Interviewer: The target is a HicB family antitoxin from a Gemmatimonadota type II toxin-antitoxin system, possibly just one domain: MIEYRGYTGIFEYDEEYEFFSGHIIDTRDGINFEGRTVAELKESMRHAVDDYLEFCEEKGRESPGCG

The starting binder is an antibody Fv, numbered sequentially along each chain: VH: EVQLQQSGAELVKPGASVKLSCKASGYTFTSYYVYWVKQRPGQGPEWIGEINPFLGLTKFNEKFKSKATLTVDKSSSTAYIQLSSLTSEDSAVYYCSSKHAYFIGLRFGTYWGQGTTLTVSS VL: DVVMTQTPKFLLVSAGDRVTITCKASQSVGNNLAWYQQKPGQSPKLLIYYASNRYTGVPDRFTGSGYGTDFTFTISAVQAEDLAVYFCQQSSLFHITFGGGTKLEIK

In silico complex, binder last:
């Protein structure tokens, strides 16, 4: 598990395709992120969350887990 | 509005390499994967691979791993595909398309370029 | 990779006819299945996403259904402007794969 800005991501390694895939838990919108390494996966998660929060502000919606 | 503008048609000789471009506008470039599709006449499309412009992360169809190289230039919002060791089997229309990198509900090819025709002939 | 088998490859019909096209996946893709229309000389246009949802501006005569491995695309009353190639796409896995396409011609 990894955390960023009040959101929690869970992930697994896909051995067939040799990459990590993750998703944000407890959000109304489905959010996925990916990386070849744990470092890339964490960076991808941060970008996904930042992008989601910008989307929520643009639409005037309260951000889950902001806090 | 959103546009994916692809580079012009190419006529090349066997054994050469070619680099095709796909310039994006009207959306946040780093929030969408760019993927590439090969389509020969009378055949269905083939997915070549995709690139995440934020990290440069690439995924490839195994068939194309040694044929194609995917890159991006974030400052110009442009994606590139380089095709190497060209043969007549590489003659096709090549499309770029974009899908949202993170939002599951937007992970379909909503935006497409107009296509670039590549002809490989001796 | 998930193989998408699309049938039929070719249809010749009259205006007003009902058209049915199927895609079968080699393994479950859930509802992560899209349908595209590609008119001659044009790039593909998204018609249906999540197996059954019409994209913005798509006429009601275009419908999709299915889940898992078996998917159906239907045009309830074909119009002359529907002359195109139609194909499915799955994206539930790491790789994207397409059906082989169905060429629809109108008498």
């Amino acid at each position: 598990m990894i955390e960023y800005r009040g959101y929690t991501g869970i992930f697994e390694y896909d051995e067939e395709y040799e990459f990590f895939s993750g998703h944000i838990i407890d959000t109304r919108d489905g959010i996925n992120f990916e990386g070849r390494t744990v470092a890339e996966l964490k960076e991808s998660m941060r970008h996904a969350v930042d992008d989601y929060l910008e989307f929520c502000e643009e639409k005037g919606r309260e951000s889950p887990g902001c806090g | 509005e959103v546009q994916l503008q692809q580079s012009g048609a190419e006529l090349v000789k066997p054994g050469a390499s070619v680099k095709l471009s796909c310039k994006a506008s009207g959306y946040t470039f780093t929030s969408y994967y760019v993927y590439w599709v090969k389509q020969r006449p009378g055949q269905g499309p083939e997915w070549i691979g995709e690139i995440n412009p934020f990290l440069g992360l690439t995924k490839f169809n195994e068939k194309f791993k040694s044929k194609a190289t995917l890159t991006v230039d974030k400052s110009s919002s442009t994606a590139y595909i380089q095709l190497s060791s060209l043969t007549s089997e590489d003659s096709a229309v090549y499309y770029c398309s974009s899908k949202h990198a993170y939002f599951i509900g937007l992970r379909f090819g909503t935006y497409w370029g107009q296509g670039t025709t590549l002809t490989v002939s001796s | 990779d998930v193989v998408m088998t699309q049938t039929p490859k070719f249809l010749l019909v009259s205006a007003g006819d009902r058209v049915t096209i199927t895609c079968k996946a080699s393994q479950s893709v859930g509802n992560n299945l899209a349908w595209y229309q590609q008119k001659p000389g044009q790039s593909p246009k998204l018609l249906i996403y999540y197996a059954s949802n019409r994209y913005t501006g798509v006429p009601d005569r275009f419908t999709g259904s299915g889940y898992g491995t078996d998917f159906t695309f239907t045009i309830s009353a074909v119009q002359a402007e529907d002359l195109a190639v139609y194909f499915c796409q799955q994206s539930s896995l790491f790789h994207i794969t397409f059906g082989g396409g169905t060429k629809l011609e109108i008498k």

How does it sit?

Designer: All the structures and outcomes here are computed, not measured. In CDR-H3, heavy Y102 and I104 pair backbones with target N32 and G30, while heavy F103 rests on target Y52 and F55 in a helix. Heavy S31 and H100 hydrogen-bond to that helix at D51. In CDR-H2, heavy F54 lies against target E43 and H47, and heavy K59 forms a salt bridge with target E34. Light F94 and H95 cover target Y17.

Interviewer: What happens with heavy S31K/Y102F?

Designer: Heavy S31 hydrogen-bonds to target D51, while heavy Y102 packs against target F33, H47 and A48 and hydrogen-bonds to H47. The mutant ranks about level with the parent sequence, the best design so far, and is set aside. The lysine forms salt bridges with target D51 and E54, but the phenylalanine loses the H47 bond, so the effects may cancel.

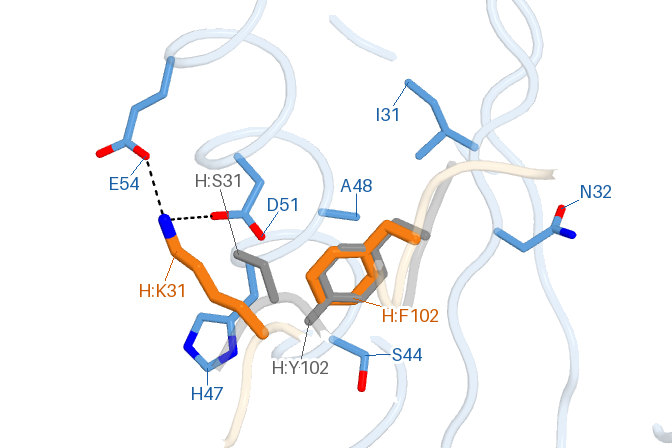
Heavy S31K/Y102F near target H47, D51 and E54, with old side chains gray, new ones orange and target residues blue. The close-ups each come from a single predicted structure, whose polar contacts are dashed; the text counts only contacts that most of the models share.

Interviewer: And heavy I104R/R107Q?

Designer: Heavy I104 lies against target G30 and N32, and heavy R107 only grazes N32. The ranking hardly moves, so the parent sequence stays. Arginine keeps the packing and the backbone bond to target G30, which suggests that position 104 works largely through its main chain.

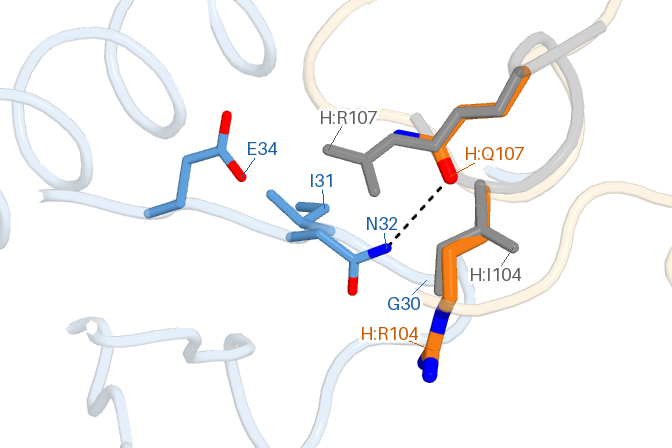
Heavy I104R/R107Q beside target G30 and N32.

Interviewer: What about heavy Y102F/R107N?

Designer: The tyrosine bonds to target N32 and H47, and the arginine brushes N32. This ranks about the same and is not kept. Heavy F102 is left with only packing on target D51, and heavy N107 has no lasting contact. Heavy K59 reaches target Y17, but the contacts don't really explain why those losses cost so little.

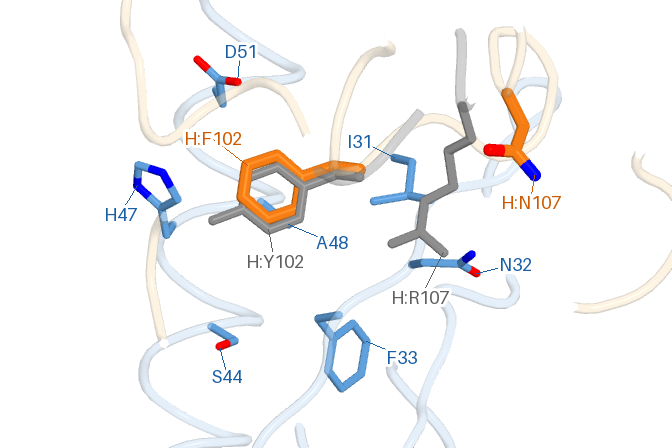
Heavy Y102F/R107N with target N32, H47 and D51.

Interviewer: How does heavy L57E/Y102W/R107H fare?

Designer: Heavy L57 leans on target E34 and R36, heavy Y102 sits between strand and helix, and heavy R107 skims target N32. The mutant ranks lower and is dropped. Its placement is too uncertain to read contacts from. Glutamate might repel target E34, or tryptophan might be too bulky, but no one substitution can be blamed.

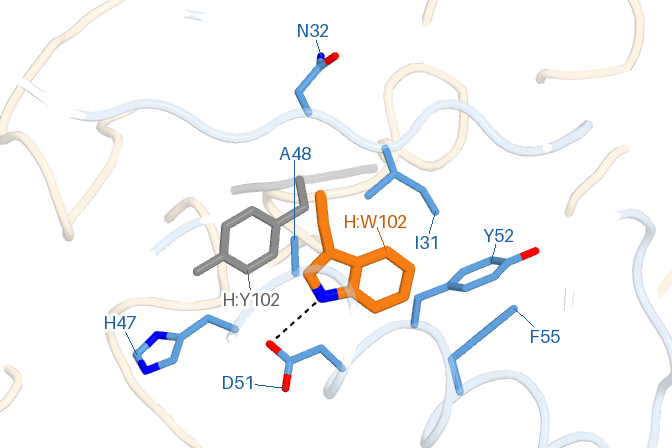
Heavy Y102W near target N32, H47 and A48.

Interviewer: Take heavy F54Y/F103L/R107A.

Designer: Heavy F54 contacts target E43 and H47, heavy F103 contacts target Y52 and F55, and heavy R107 is marginal. Predicted stability is essentially unchanged, and the parent sequence stands. The new hydroxyl bonds to target E43 and H47, the leucine adds target I31, and the alanine touches nothing steadily. Extra contacts alone evidently don't ensure a gain.

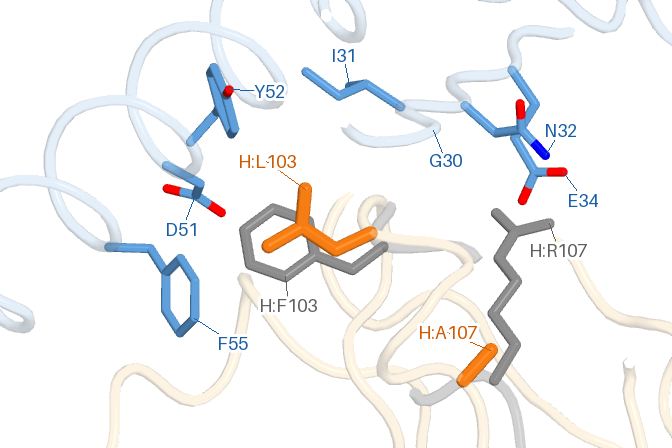
Heavy F103L/R107A by target I31, Y52 and F55.

Interviewer: And heavy F103W/R107E?

Designer: Heavy F103 starts on target Y52 and F55, with heavy R107 at the edge of target N32. The result is roughly a tie, so neither substitution is kept. Tryptophan holds only target F55, and glutamate finds no partner. A larger ring seems to offer this patch nothing extra.

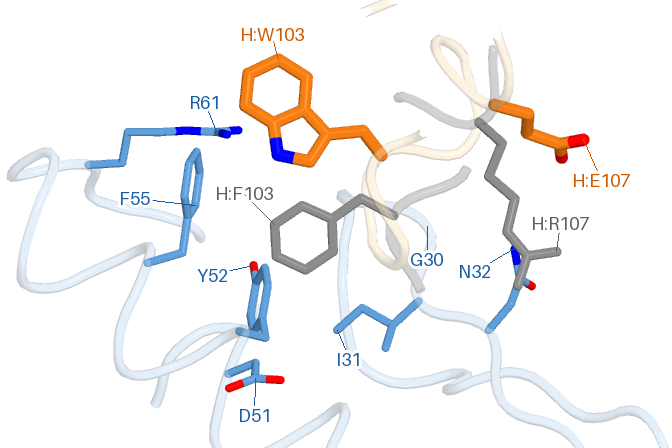
Heavy F103W/R107E near target N32, Y52 and F55.

Interviewer: What does heavy F103I do?

Designer: It replaces that same ring on target Y52 and F55. It is predicted to stabilize the complex, and this mutant becomes the parent sequence. Isoleucine keeps both partners, heavy L106 now reaches target F55, and heavy T58 hydrogen-bonds to target R36. A compact, beta-branched side chain may let the loop settle better against the helix.

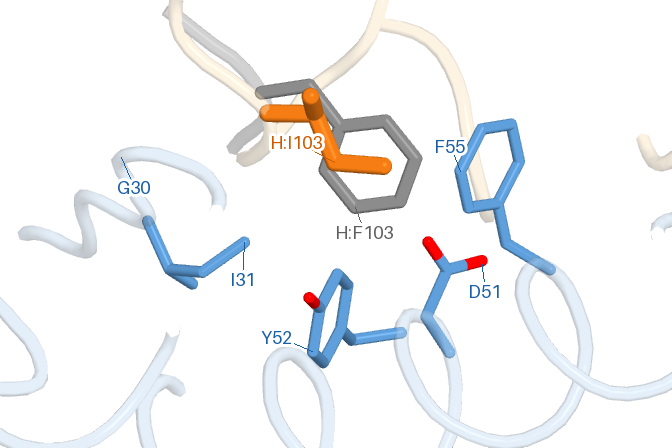
Heavy F103I against target Y52 and F55.

Interviewer: How about heavy P53A/G105F?

Designer: Neither original residue has a steady contact with the target. The pair ranks higher and is carried forward. Heavy F105 packs against target D29 and F55, while heavy A53 stays out of contact. The ring plausibly buries more of the hydrophobic patch, though removing proline could also help by relaxing CDR-H2.

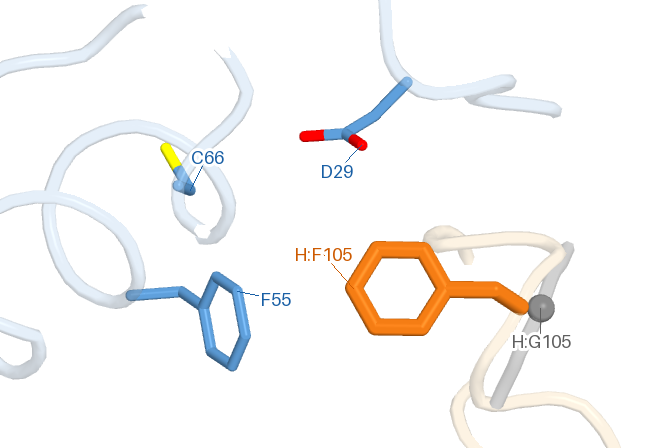
Heavy G105F beside target D29 and F55.

Interviewer: What of heavy S31D?

Designer: The serine hydrogen-bonds to target D51. This substitution is predicted to destabilize the complex and is discarded. Aspartate bonds to target H47, but puts its negative charge next to D51, and heavy Y102 loses its own bond to H47. Charge repulsion is the likely cause, consistent with lysine being tolerated here earlier.

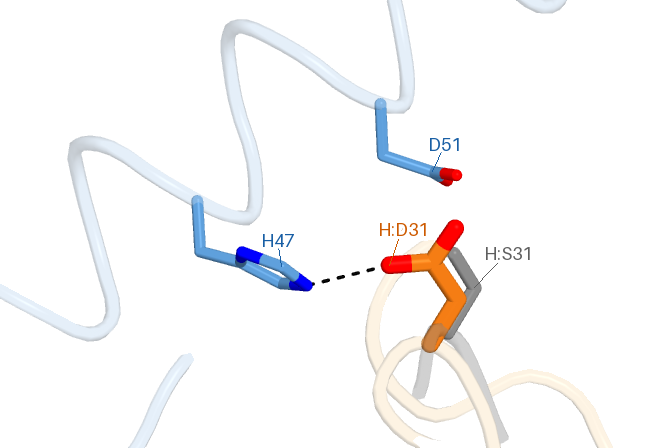
Heavy S31D with target H47 and D51.

Interviewer: And heavy L106N?

Designer: The leucine rests on target F55. The mutant ranks far lower, so leucine stays. Asparagine merely brushes target N32, and the hydrogen bonds from heavy H100 to target D51 and heavy Y102 to target H47 disappear. Losing a nonpolar support probably unsettles much of CDR-H3.

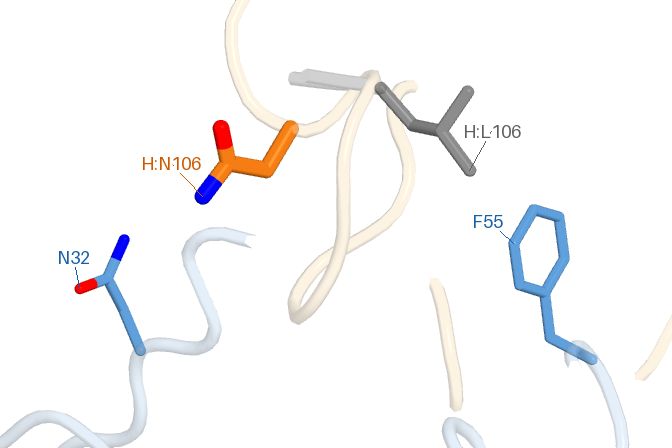
Heavy L106N near target N32 and F55.

Interviewer: What happens with heavy K59I/L106D together with light F94I?

Designer: In this parent sequence, heavy K59 pairs with target E34 and touches F19, heavy L106 meets target F55, and light F94 spreads over target D14, Y17, F19 and S21. The combination is predicted to destabilize the complex greatly and is rejected. The salt bridge is gone, heavy D106 has no stable contact, and light I94 keeps only target Y17. Any of these losses could contribute.

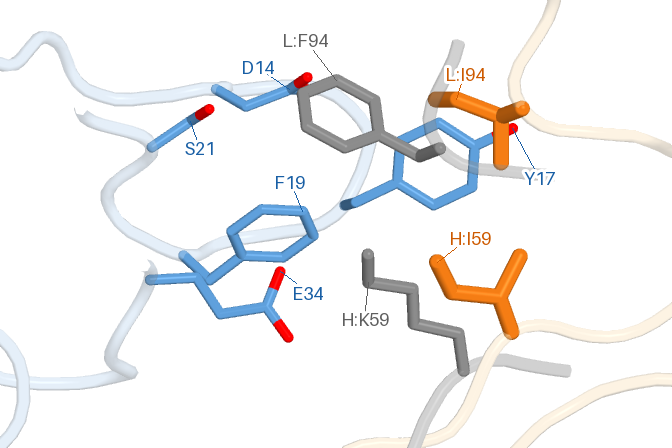
Light F94I and heavy K59I near target Y17, F19 and E34.

Interviewer: How does heavy L106G compare?

Designer: It again replaces the leucine on target F55. It ranks much lower and is not retained. Glycine makes no steady contact, heavy Y102 lets go of target F33, and heavy F105 lets go of target D29. Since asparagine and glycine both fall so far, the hydrophobic bulk of leucine is probably what matters.

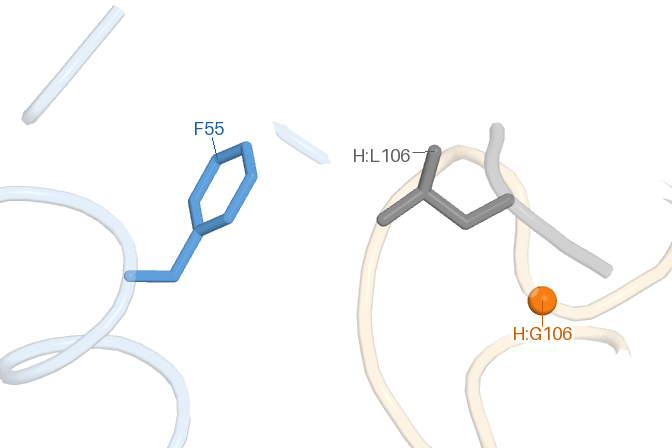
Heavy L106G beside target F55.

Interviewer: Consider heavy Y33D/F54Y.

Designer: Heavy Y33 hydrogen-bonds to target E34, and heavy F54 packs against target E43 and H47. The mutant ranks higher and takes over as the parent sequence. Heavy D33 has no steady contact, while heavy Y54 keeps the packing and bonds to target E43. Heavy L55 gains target S44, and heavy I103 gains target I31. The hydroxyl suits this polar helix face, but F54Y appeared earlier in a level mutant, so it cannot take the credit alone.

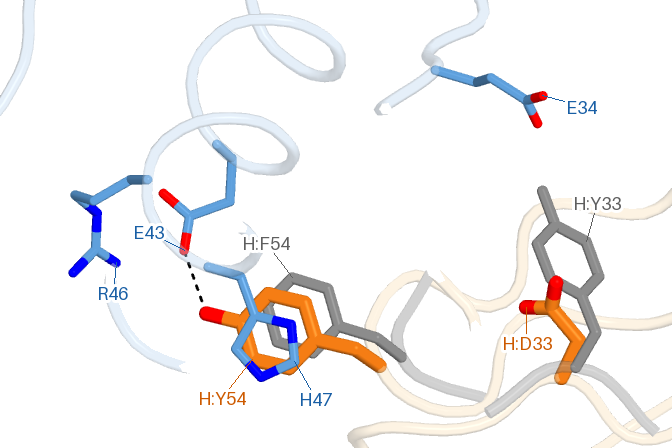
Heavy Y33D/F54Y with target E34, E43 and H47.

Interviewer: And heavy L55F/Y102L?

Designer: Heavy L55 lies on target E43 and S44. Heavy Y102 bonds to target N32 and H47 and packs against F33, A48 and D51. The mutant ranks far below the parent sequence and is dropped. No reliable binding mode emerges, so crowding at heavy 55 and loss of the ring at heavy 102 are only guesses.

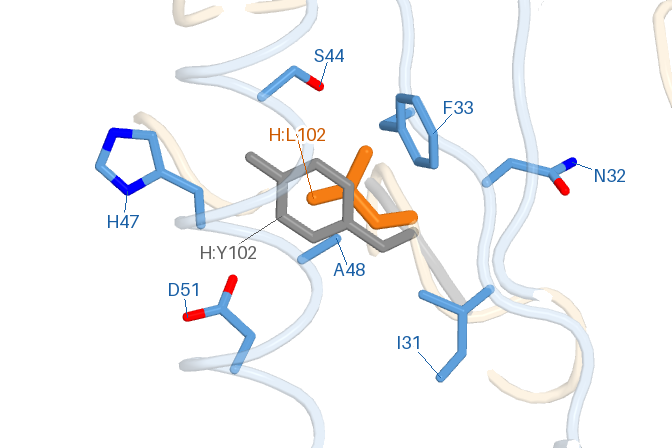
Heavy Y102L near target N32, F33 and H47.

Interviewer: What about heavy I103L/R107A?

Designer: Heavy I103 contacts target I31, Y52 and F55, and heavy R107 by now forms a salt bridge with target E34. The ranking is about unchanged, and the parent sequence remains. Leucine keeps the same partners, while alanine gives up the bridge. That suggests the bridge is dispensable and either aliphatic side chain can fit here.

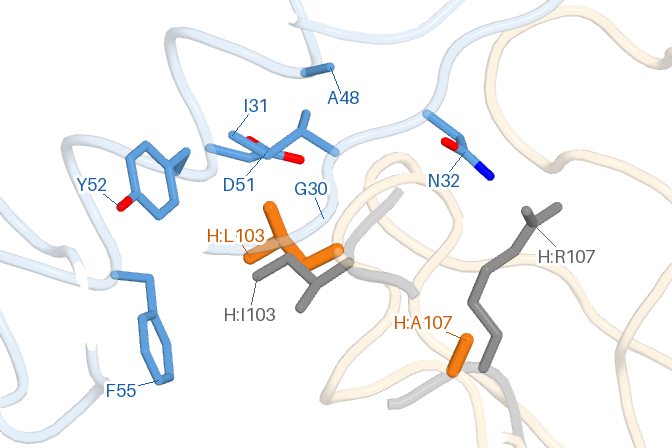
Heavy I103L/R107A by target I31, Y52 and F55.

Interviewer: How does heavy L55K/R107N do?

Designer: The leucine packs against target E43 and S44, and the arginine pairs with target E34. A large destabilization of the complex is predicted, so neither is kept. Heavy K55 touches target E40 and E43 without forming a salt bridge, heavy N107 is out of contact, and light F94 loses some packing. As other mutants tolerate losing heavy R107, I suspect the cost of partly burying lysine, though that is not isolated.

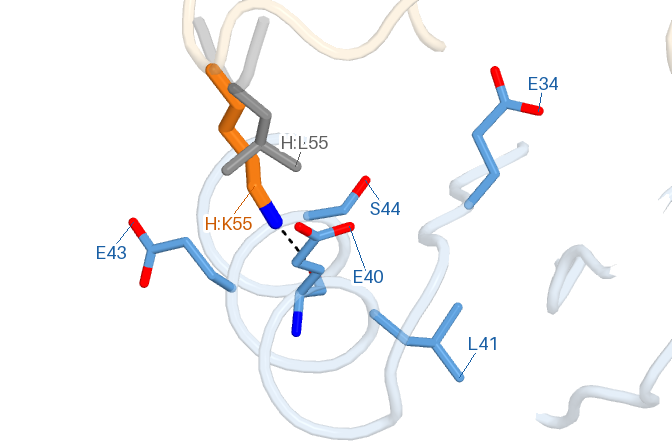
Heavy L55K with target E40, E43 and S44.

Interviewer: And heavy Y32L/R107K/G109T?

Designer: Of these, only heavy R107 has a steady contact, its bridge to target E34. The mutant is predicted to stabilize the complex and becomes the parent sequence. Heavy K107 just grazes target N32, the other two still make no steady contact, and some packing is lost elsewhere. The contacts don't explain the gain, which might come from loop shape.

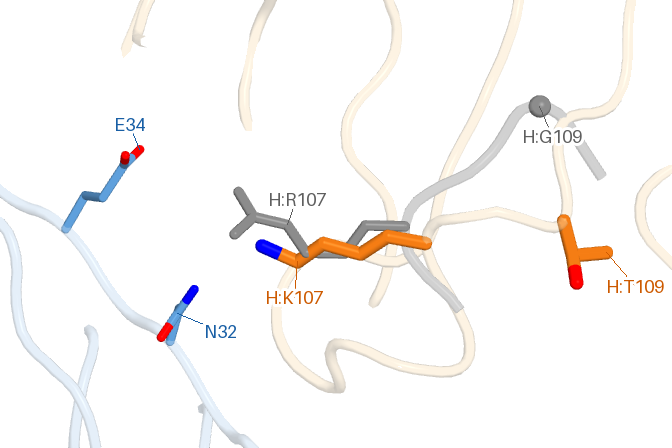
Heavy R107K/G109T near target N32 and E34.

Interviewer: What does heavy Y102F do by itself?

Designer: The tyrosine bonds to target H47 and the N32 backbone, and packs against H47, A48 and D51. The mutant ranks far lower, so tyrosine stays. Phenylalanine keeps the backbone bond and the packing, even adding target F33, but the H47 bond goes, and heavy L55 slips off target E43 and S44. The hydroxyl appears important in this setting. The earlier, level Y102F mutants had a different parent sequence and companion substitutions, which may have masked its role.

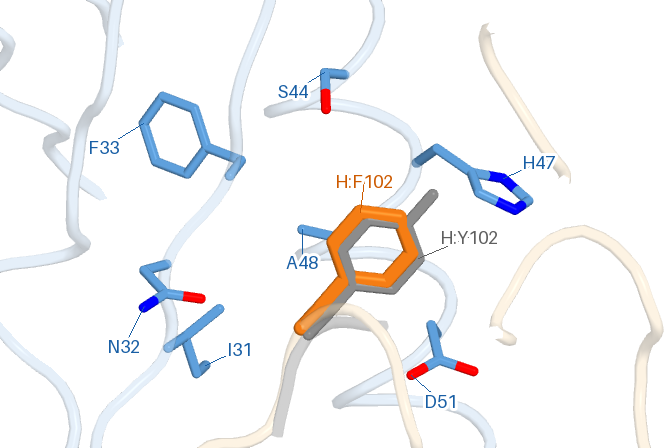
Heavy Y102F among target F33, H47, A48 and D51.

Interviewer: Which design comes out best overall?

Designer: The one carrying heavy Y32L/Y33D/P53A/F54Y/F103I/G105F/R107K/G109T, with the light chain unchanged. It ranks far higher than the start, and its interface is predicted with confidence.

Its sequence is: VH: EVQLQQSGAELVKPGASVKLSCKASGYTFTSLDVYWVKQRPGQGPEWIGEINAYLGLTKFNEKFKSKATLTVDKSSSTAYIQLSSLTSEDSAVYYCSSKHAYIIFLKFTTYWGQGTTLTVSS VL: DVVMTQTPKFLLVSAGDRVTITCKASQSVGNNLAWYQQKPGQSPKLLIYYASNRYTGVPDRFTGSGYGTDFTFTISAVQAEDLAVYFCQQSSLFHITFGGGTKLEIK

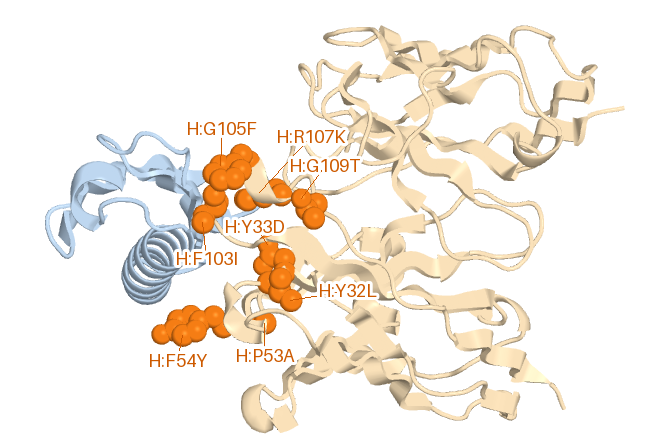
The whole final complex, with the target pale blue, the binder pale orange and side chains that differ from the start as orange spheres.

Interviewer: So what does this target want from a binder?

Designer: The predictions favor a hydrophobic cluster around target Y52 and F55, with a compact aliphatic residue at heavy 103, phenylalanine at 105 and leucine at 106. They favor backbone pairing from heavy 102 and 104 to target N32 and G30, and a tyrosine at heavy 102 that bonds to target H47. Heavy S31 and H100 supply hydrogen bonds to target D51, while heavy Y54 and L55 cover the helix around target E43. The best design also keeps heavy K59 paired with target E34 and light F94 on target Y17 and F19, though neither is varied alone.

They disfavor an acid at heavy 31, a polar residue or glycine at heavy 106 and, in the best design, removing the hydroxyl at heavy 102. Less certainly, they disfavor lysine or phenylalanine at heavy 55. Heavy 107 accepts varied side chains, and a new salt bridge or hydrogen bond does not by itself promise higher predicted affinity.